# A nanobody against an EcoEI R protein C-terminal domain-containing protein

The starting design was a 125-residue nanobody that lay across a helical surface of its target, an EcoEI R protein C-terminal domain-containing protein from Gammaproteobacteria. Every structure and binding effect here came from computation, not measurement.

Target sequence: MRPVRTRRRVLESLAKTKALLDVRADSRLQHHALSEAVLHQIDATFVALVRQVGDAHGFKPENIQSLEDLVDQLRNRQLVSLEAQKLERLANDPMSWWNTYKAHAAQILCPAEVIDSLDVNRIPLTDTSGLDQLKTERYASWVGELSTLVADLQAQFDES

Starting nanobody: QVQLQESGGGLVQAGGSLRLSCAASGRTGGIDMMGWFRQAPGKEREFVAAISRDGGSTKYVDSVKGRFTISRDNSKNTVYLEMNSLKPEDTAVYYCGASFLELPPNPRPEYFLYWGQGTQVTVSS

Predicted structure:
Amino acid sequence: MRPVRTRRRVLESLAKTKALLDVRADSRLQHHALSEAVLHQIDATFVALVRQVGDAHGFKPENIQSLEDLVDQLRNRQLVSLEAQKLERLANDPMSWWNTYKAHAAQILCPAEVIDSLDVNRIPLTDTSGLDQLKTERYASWVGELSTLVADLQAQFDES
Amino acid sequence: QVQLQESGGGLVQAGGSLRLSCAASGRTGGIDMMGWFRQAPGKEREFVAAISRDGGSTKYVDSVKGRFTISRDNSKNTVYLEMNSLKPEDTAVYYCGASFLELPPNPRPEYFLYWGQGTQVTVSS
């Protein structure tokens, strides 16, 4: 019963992430909002997946907020999780798609420094190039990698 | 957000054939597989067949291999199940499902977020 709820949350979160890629932006502000929403949904899906791994070991999802929380709880109980190790390898590889995504998300979501006092609009909406192209290239690539990770872990959970 | 509509069910004699259709509508972008499951009275929903987004990969439960063929027409957002050499044990309500996961070796109903209402297939002896 409990693993069913955490699995469903993972699958729904992935579906929401993919659905956001399918939305056509009607304005520069909407494009920026949708891009940020995709970045947030990727993280939310990863956290949901981490919680599913913890749930498989009997940890309450509400007590796990990050991969680090999961690893600490596994270590404290001297438990081994191949799924958690897979997530750790991904997170610890500086060249992984995950760390490339994290670096971009940090850049986008961090407040921009004021560089030019003549620019009263700090939102970079002056660059209109590639609105749909961002969704079809970089963001679609990260969502694809996330989808593969989720599918691989579901299959791994279901091995008897 | 995604609506699935099955059609093509009915009553057929053993040895006969039926073709089921599942039309998908709504926000179908991101769906990576579609499949057919069936449920006989008092039993759990059983995997029958699934097909990848591009139609290049298919999976079948062993009991239907060689008799059933899954296919898709992406121009119509429709998936088909051709059922030949039907047996009484194929009698069930057939459900179409859609998933945002890649086609795995062992598709499970828990992988599918959207379901149709089902279409009855009855095979008389």

With each chain numbered sequentially, rather than by an antibody scheme, the nanobody's CDR1 met the target's Lys18. Its CDR3 spanned two stretches of the target, Arg8 to Lys18 and Thr148 to Asp158. Each mutant was made from the best nanobody so far, the parent sequence.

## CDR1 and the start of CDR3

We began with R27L+S99A. Arg27, in CDR1, only grazed the target's Asp22 and Val23, and Ser99, in CDR3, had no lasting contact. Relative to the parent sequence, the pair made the predicted interaction stronger, and both mutations were kept. Neither new residue held on to the target, so the contacts did not explain the gain, and neither could take the credit alone.

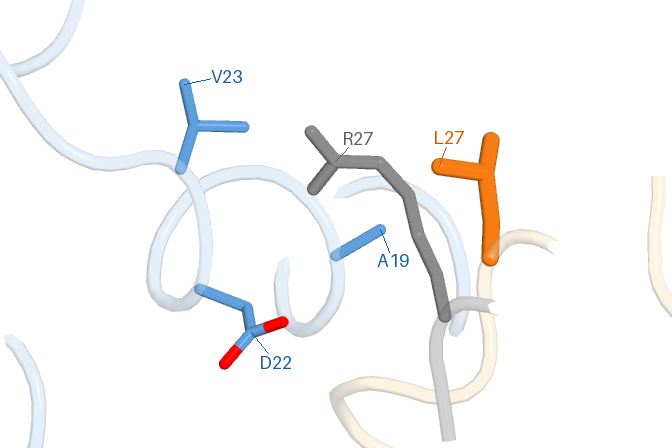
R27L near the target's Ala19, Asp22 and Val23, with the old side chain gray, the new one orange and target residues blue. Only one of the repeated predictions is pictured each time, with dashes for its possible hydrogen bonds; the description keeps to bonds found in a majority of the models.

Next came F100L, in CDR3. Phe100 rested against the target's Ala15 and Lys18, and its backbone hydrogen-bonded to that lysine. The mutation was expected to weaken binding greatly, and the mutant could not be placed reliably. Leucine is also hydrophobic, so the ring's broad, flat shape probably mattered.

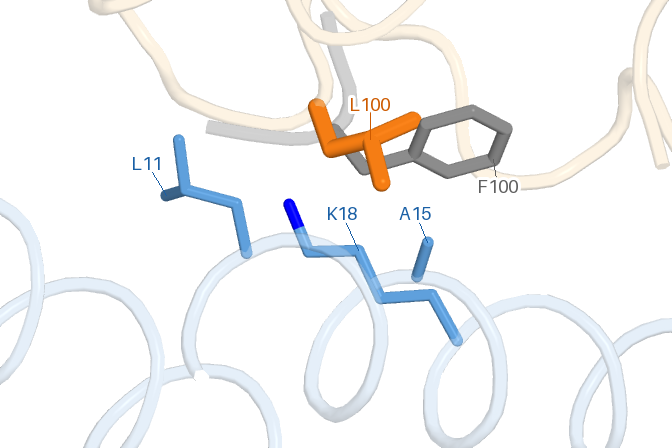
F100L with the target's Leu11, Ala15 and Lys18.

D32S+L101T changed both loops. Asp32 lay against the target's Lys18 in a salt bridge, while Leu101 nestled among the target's Leu11, Val150 and Ala151. Here, predicted binding got much worse, with no dependable pose. Losing the charge, shrinking the hydrophobic side chain, or both could have been responsible.

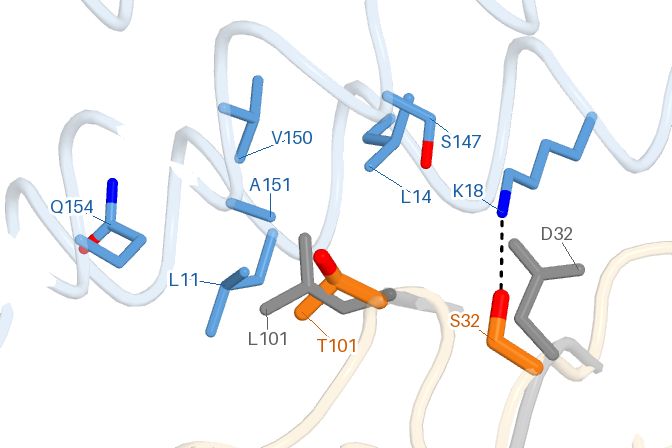
D32S+L101T with the target's Leu11, Lys18, Val150, Ala151 and their neighbors.

## CDR3 beside the target's Gln154 and Asp158

Y111Q replaced a tyrosine that leaned on the target's Gln154 and hydrogen-bonded to its Asp158. Versus the parent sequence, this mutant was predicted to bind far worse, and its position was uncertain. Glutamine can donate hydrogen bonds, but presumably lacked the reach and packing surface of the ring.

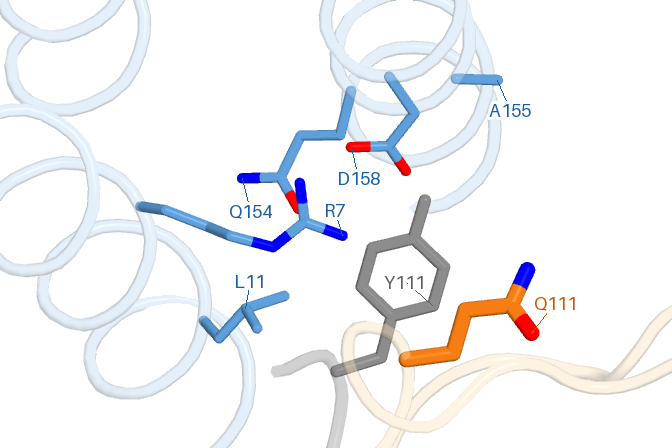
Y111Q with the target's Arg7, Gln154 and Asp158.

Y111D put an acid in place of that same tyrosine. It made the modelled interaction much weaker than the parent's, again without a settled pose. Besides removing the ring, it brought negative charge toward the target's Asp158, which may have added to the cost.

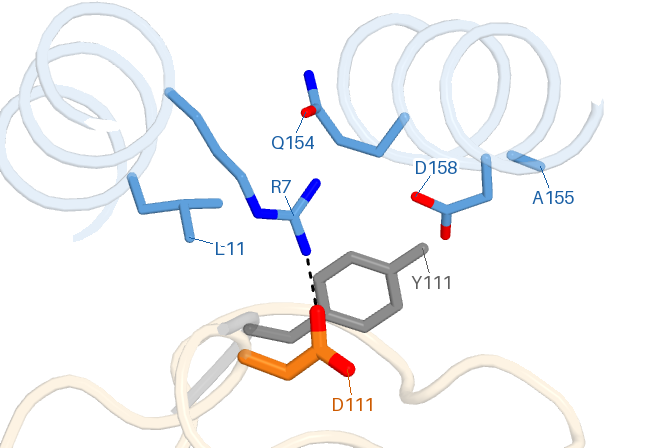
Y111D with the target's Arg7, Gln154 and Asp158.

## The loops around the target's Ala15 and Lys18

M33A shortened a CDR1 methionine that had no sustained contact with the target. It was expected to improve binding, and it joined the parent sequence. Ala33 made no steady contact either. An effect on how the loops sat was possible, but the contacts offered no explanation.

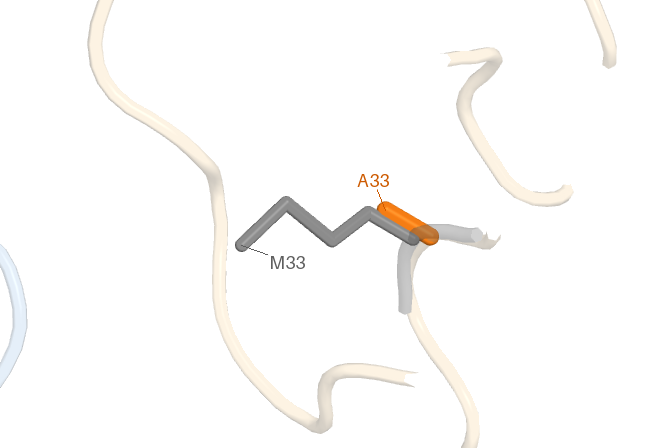
M33A, with no target residue close enough to be drawn.

F100Y added a hydroxyl to the ring that now rested on the target's Ala15, with the backbone still bonded to Lys18. With this mutation, computed binding got better, and it was carried forward. Tyr100 kept the same contacts. Set beside leucine, it suggested a preference for an aromatic ring, although no new bond accounted for the hydroxyl's benefit.

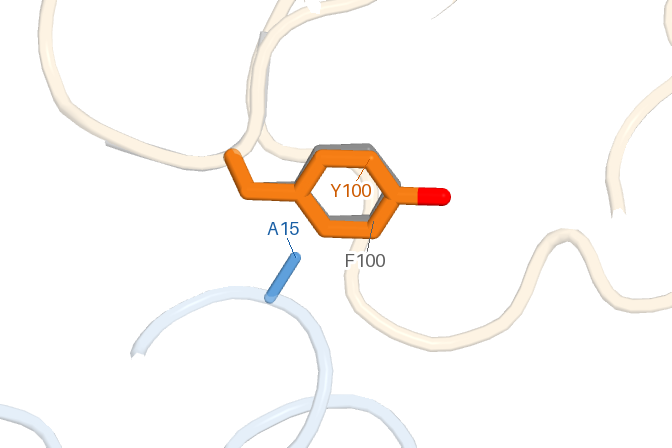
F100Y beside the target's Ala15.

## The polar contacts and the far end of CDR3

Y111F took a hydroxyl away. In this parent, Tyr111 lay against the target's Gln154 and Asp158, hydrogen-bonding to the backbone of the former and to the latter. The mutant was predicted to bind far worse than its parent. Phe111 still touched Gln154, but the hydrogen bonds and the Asp158 contact were gone. Since only the hydroxyl differed, that group appeared essential.

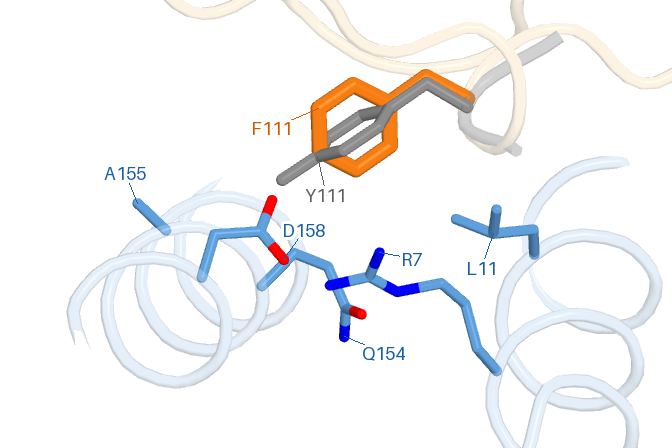
Y111F with the target's Leu11, Gln154 and Asp158.

D32N swapped the acid in the salt bridge to the target's Lys18 for an amide. Relative to the parent sequence, it made the predicted interaction much weaker, and no trustworthy pose emerged. Asparagine is nearly the same size as aspartate, which pointed to the negative charge as the thing that mattered.

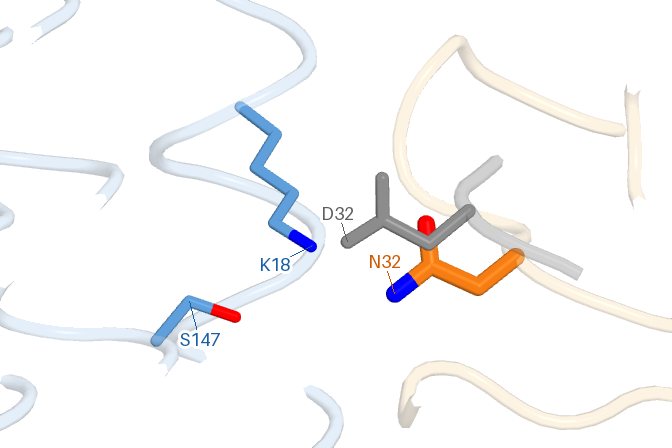
D32N with the target's Lys18 and Ser147.

L113F enlarged a CDR3 leucine that fitted against the target's Arg8, Leu11 and Glu12, with its backbone hydrogen-bonded to Arg8. It was expected to weaken binding sharply. Phe113 touched the target's Glu12 and Ala15, losing Arg8 and Leu11. Elsewhere, the nanobody's Gly29 backbone bonded to the target's Asp22, and Tyr100 settled against Lys18, but these did not compensate. The ring probably fitted poorly and shifted the nanobody.

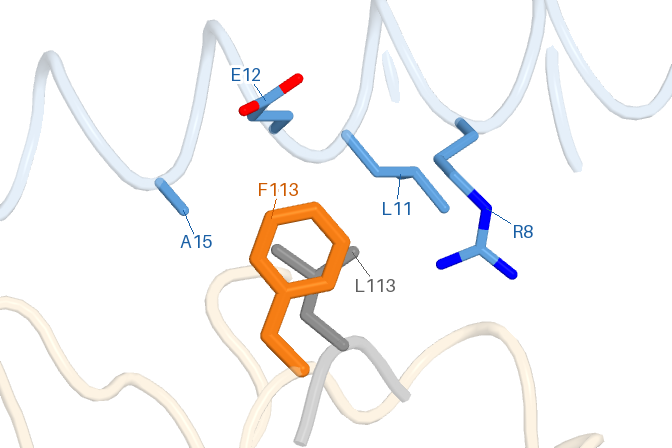
L113F with the target's Arg8, Leu11, Glu12 and Ala15.

Y111L replaced the tyrosine bonded to the target's Gln154 and Asp158 with an aliphatic side chain. Modelled binding got much worse. Like phenylalanine, leucine retained only the packing against Gln154, suggesting that hydrophobic contact could not stand in for the hydrogen bonds.

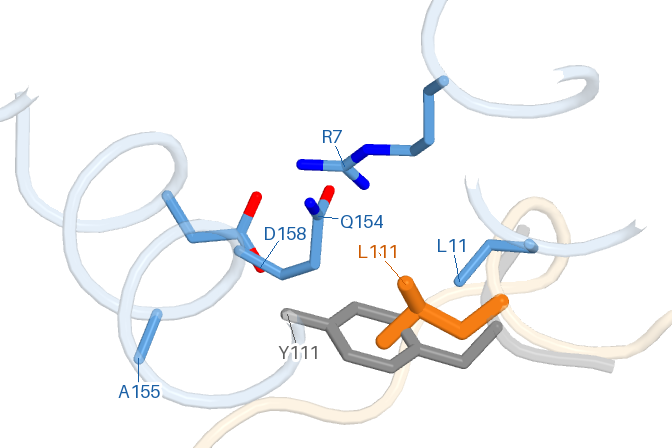
Y111L with the target's Leu11, Gln154 and Asp158.

L113V shortened the leucine lying against the target's Arg8, Leu11 and Glu12. Versus the parent sequence, it was computed to bind far worse. Val113 touched the target's Leu11 and Ala15 but lost Arg8 and Glu12. The nanobody also gained packing from Leu27 to the target's Ala19 and Val23, and from Tyr100 to Lys18. Both a larger and a smaller residue had now lost the Arg8 bond, so leucine's shape seemed to keep the backbone in position.

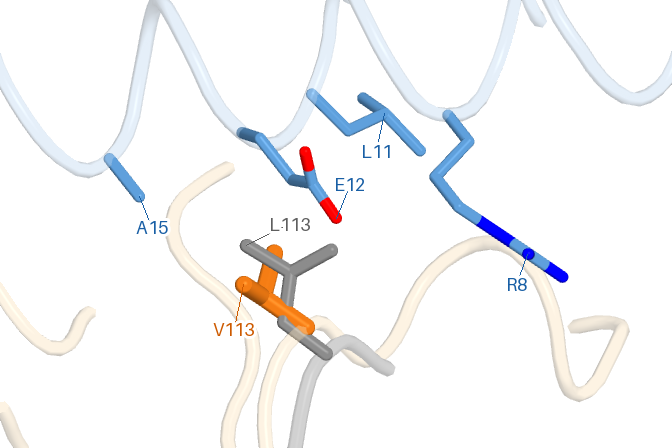
L113V with the target's Arg8, Leu11, Glu12 and Ala15.

Y111P put proline where tyrosine had gripped the target's Gln154 and Asp158. It made the predicted interaction much weaker than the parent's, leaving the binding mode unresolved. Proline offered no hydrogen-bond donor and may also have distorted the loop.

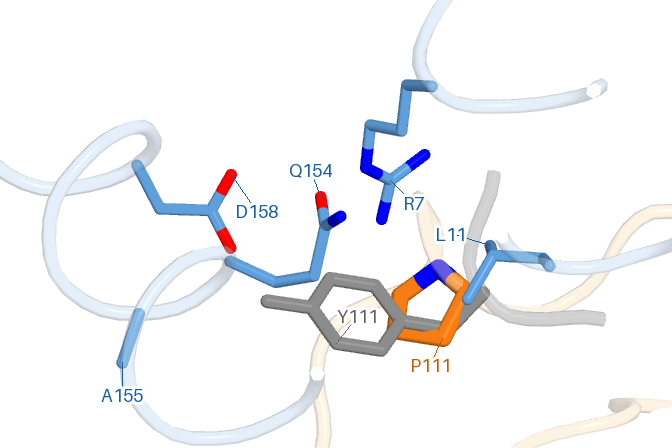
Y111P with the target's Arg7, Gln154 and Asp158.

Y111N tried a short amide in place of the same tyrosine. It was expected to weaken binding severely. Asn111 merely brushed the target's Arg7. The nanobody's Leu101 picked up the target's Leu14, but the Asp32 salt bridge to Lys18 disappeared, as did Arg108's packing against the target's Asp158. Tyrosine thus seemed to steady the wider interface.

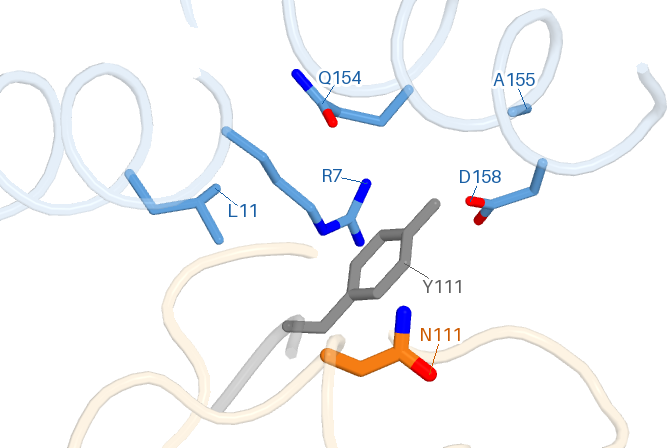
Y111N with the target's Arg7, Gln154 and Asp158.

## Charges across the interface

D32G+L101K removed the partner of the target's Lys18 and put a charge where leucine had touched the target's Leu11 and Ala151. For this pair, predicted binding got far worse, and the pose was unreliable. Lysine probably suited that nonpolar patch poorly, but D32N had shown that losing the acid could be enough.

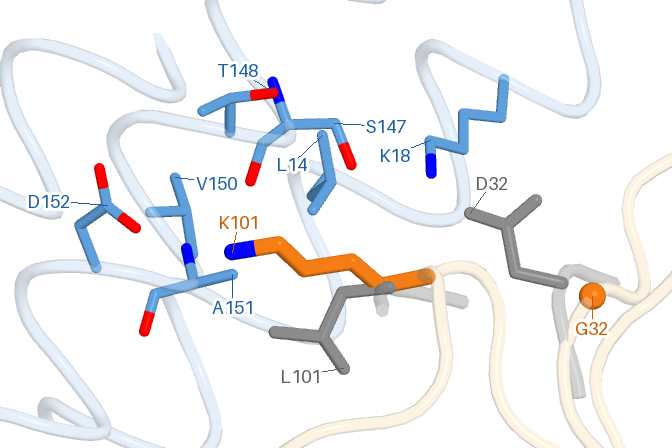
D32G+L101K laid onto the parent's pose, with the target's Leu14, Lys18, Val150 and Ala151.

G29E added an acid in CDR1, where glycine had only skimmed the target's Ala19 and Asp22. The mutant was predicted to bind worse than the parent sequence. Glu29 pressed against Asp22, so repulsion between the acids, or the loss of glycine's flexibility, may have outweighed the added contact.

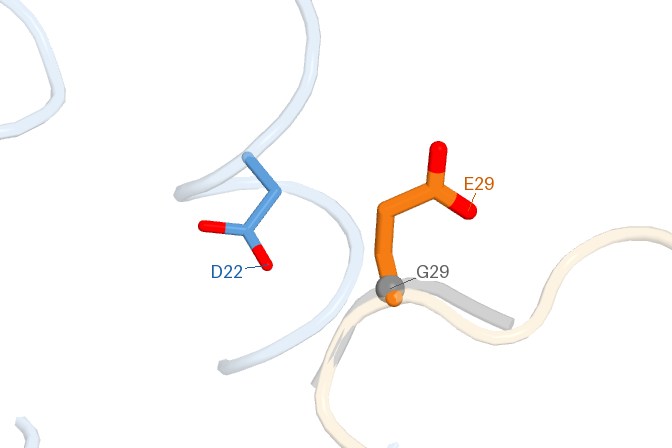
G29E beside the target's Asp22.

R108E reversed a charge in CDR3. Arg108 lay against the target's Asp158 in a salt bridge, though it was also near the target's positively charged Arg7. Relative to the parent sequence, the reversal made the computed interaction much weaker, with no convincing pose. Any attraction to Arg7 apparently could not repay the loss of the bridge to Asp158.

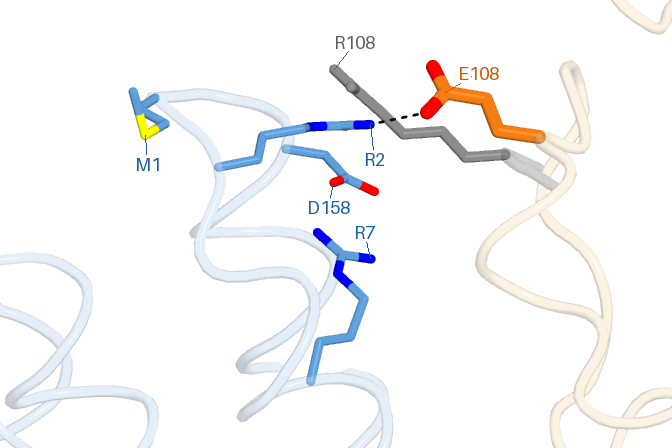
R108E with the target's Arg7 and Asp158.

## What the target wants

The best design carried R27L+M33A+S99A+F100Y. It was predicted to bind far better than the starting nanobody, with a confidently modelled interface.

Final nanobody: QVQLQESGGGLVQAGGSLRLSCAASGLTGGIDAMGWFRQAPGKEREFVAAISRDGGSTKYVDSVKGRFTISRDNSKNTVYLEMNSLKPEDTAVYYCGAAYLELPPNPRPEYFLYWGQGTQVTVSS

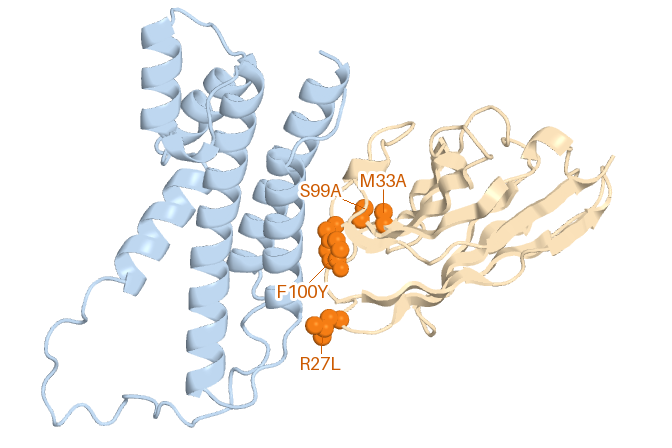
The whole final complex, with the target pale blue, the nanobody pale orange and side chains that differ from the start as orange spheres.

The predictions favored complementary charges: the nanobody's Asp32 opposite the target's Lys18, and its Arg108 opposite the target's Asp158. Position 111 called for tyrosine, whose ring and hydroxyl together engaged the target's Gln154 and Asp158.

Position 100 favored an aromatic ring over the target's Ala15, with tyrosine best among those tried. Position 113 favored leucine against the target's Arg8, Leu11 and Glu12. Leu101 covered the target's Leu11 and Ala151, although it was never mutated alone.

The predictions argued against neutralizing the nanobody's Asp32, reversing Arg108, replacing Tyr111, resizing Leu113 or placing an acid beside the target's Asp22. The modelled gains came from preserving the main contacts while changing residues with little or no target contact, and from adding a hydroxyl to a ring already in place.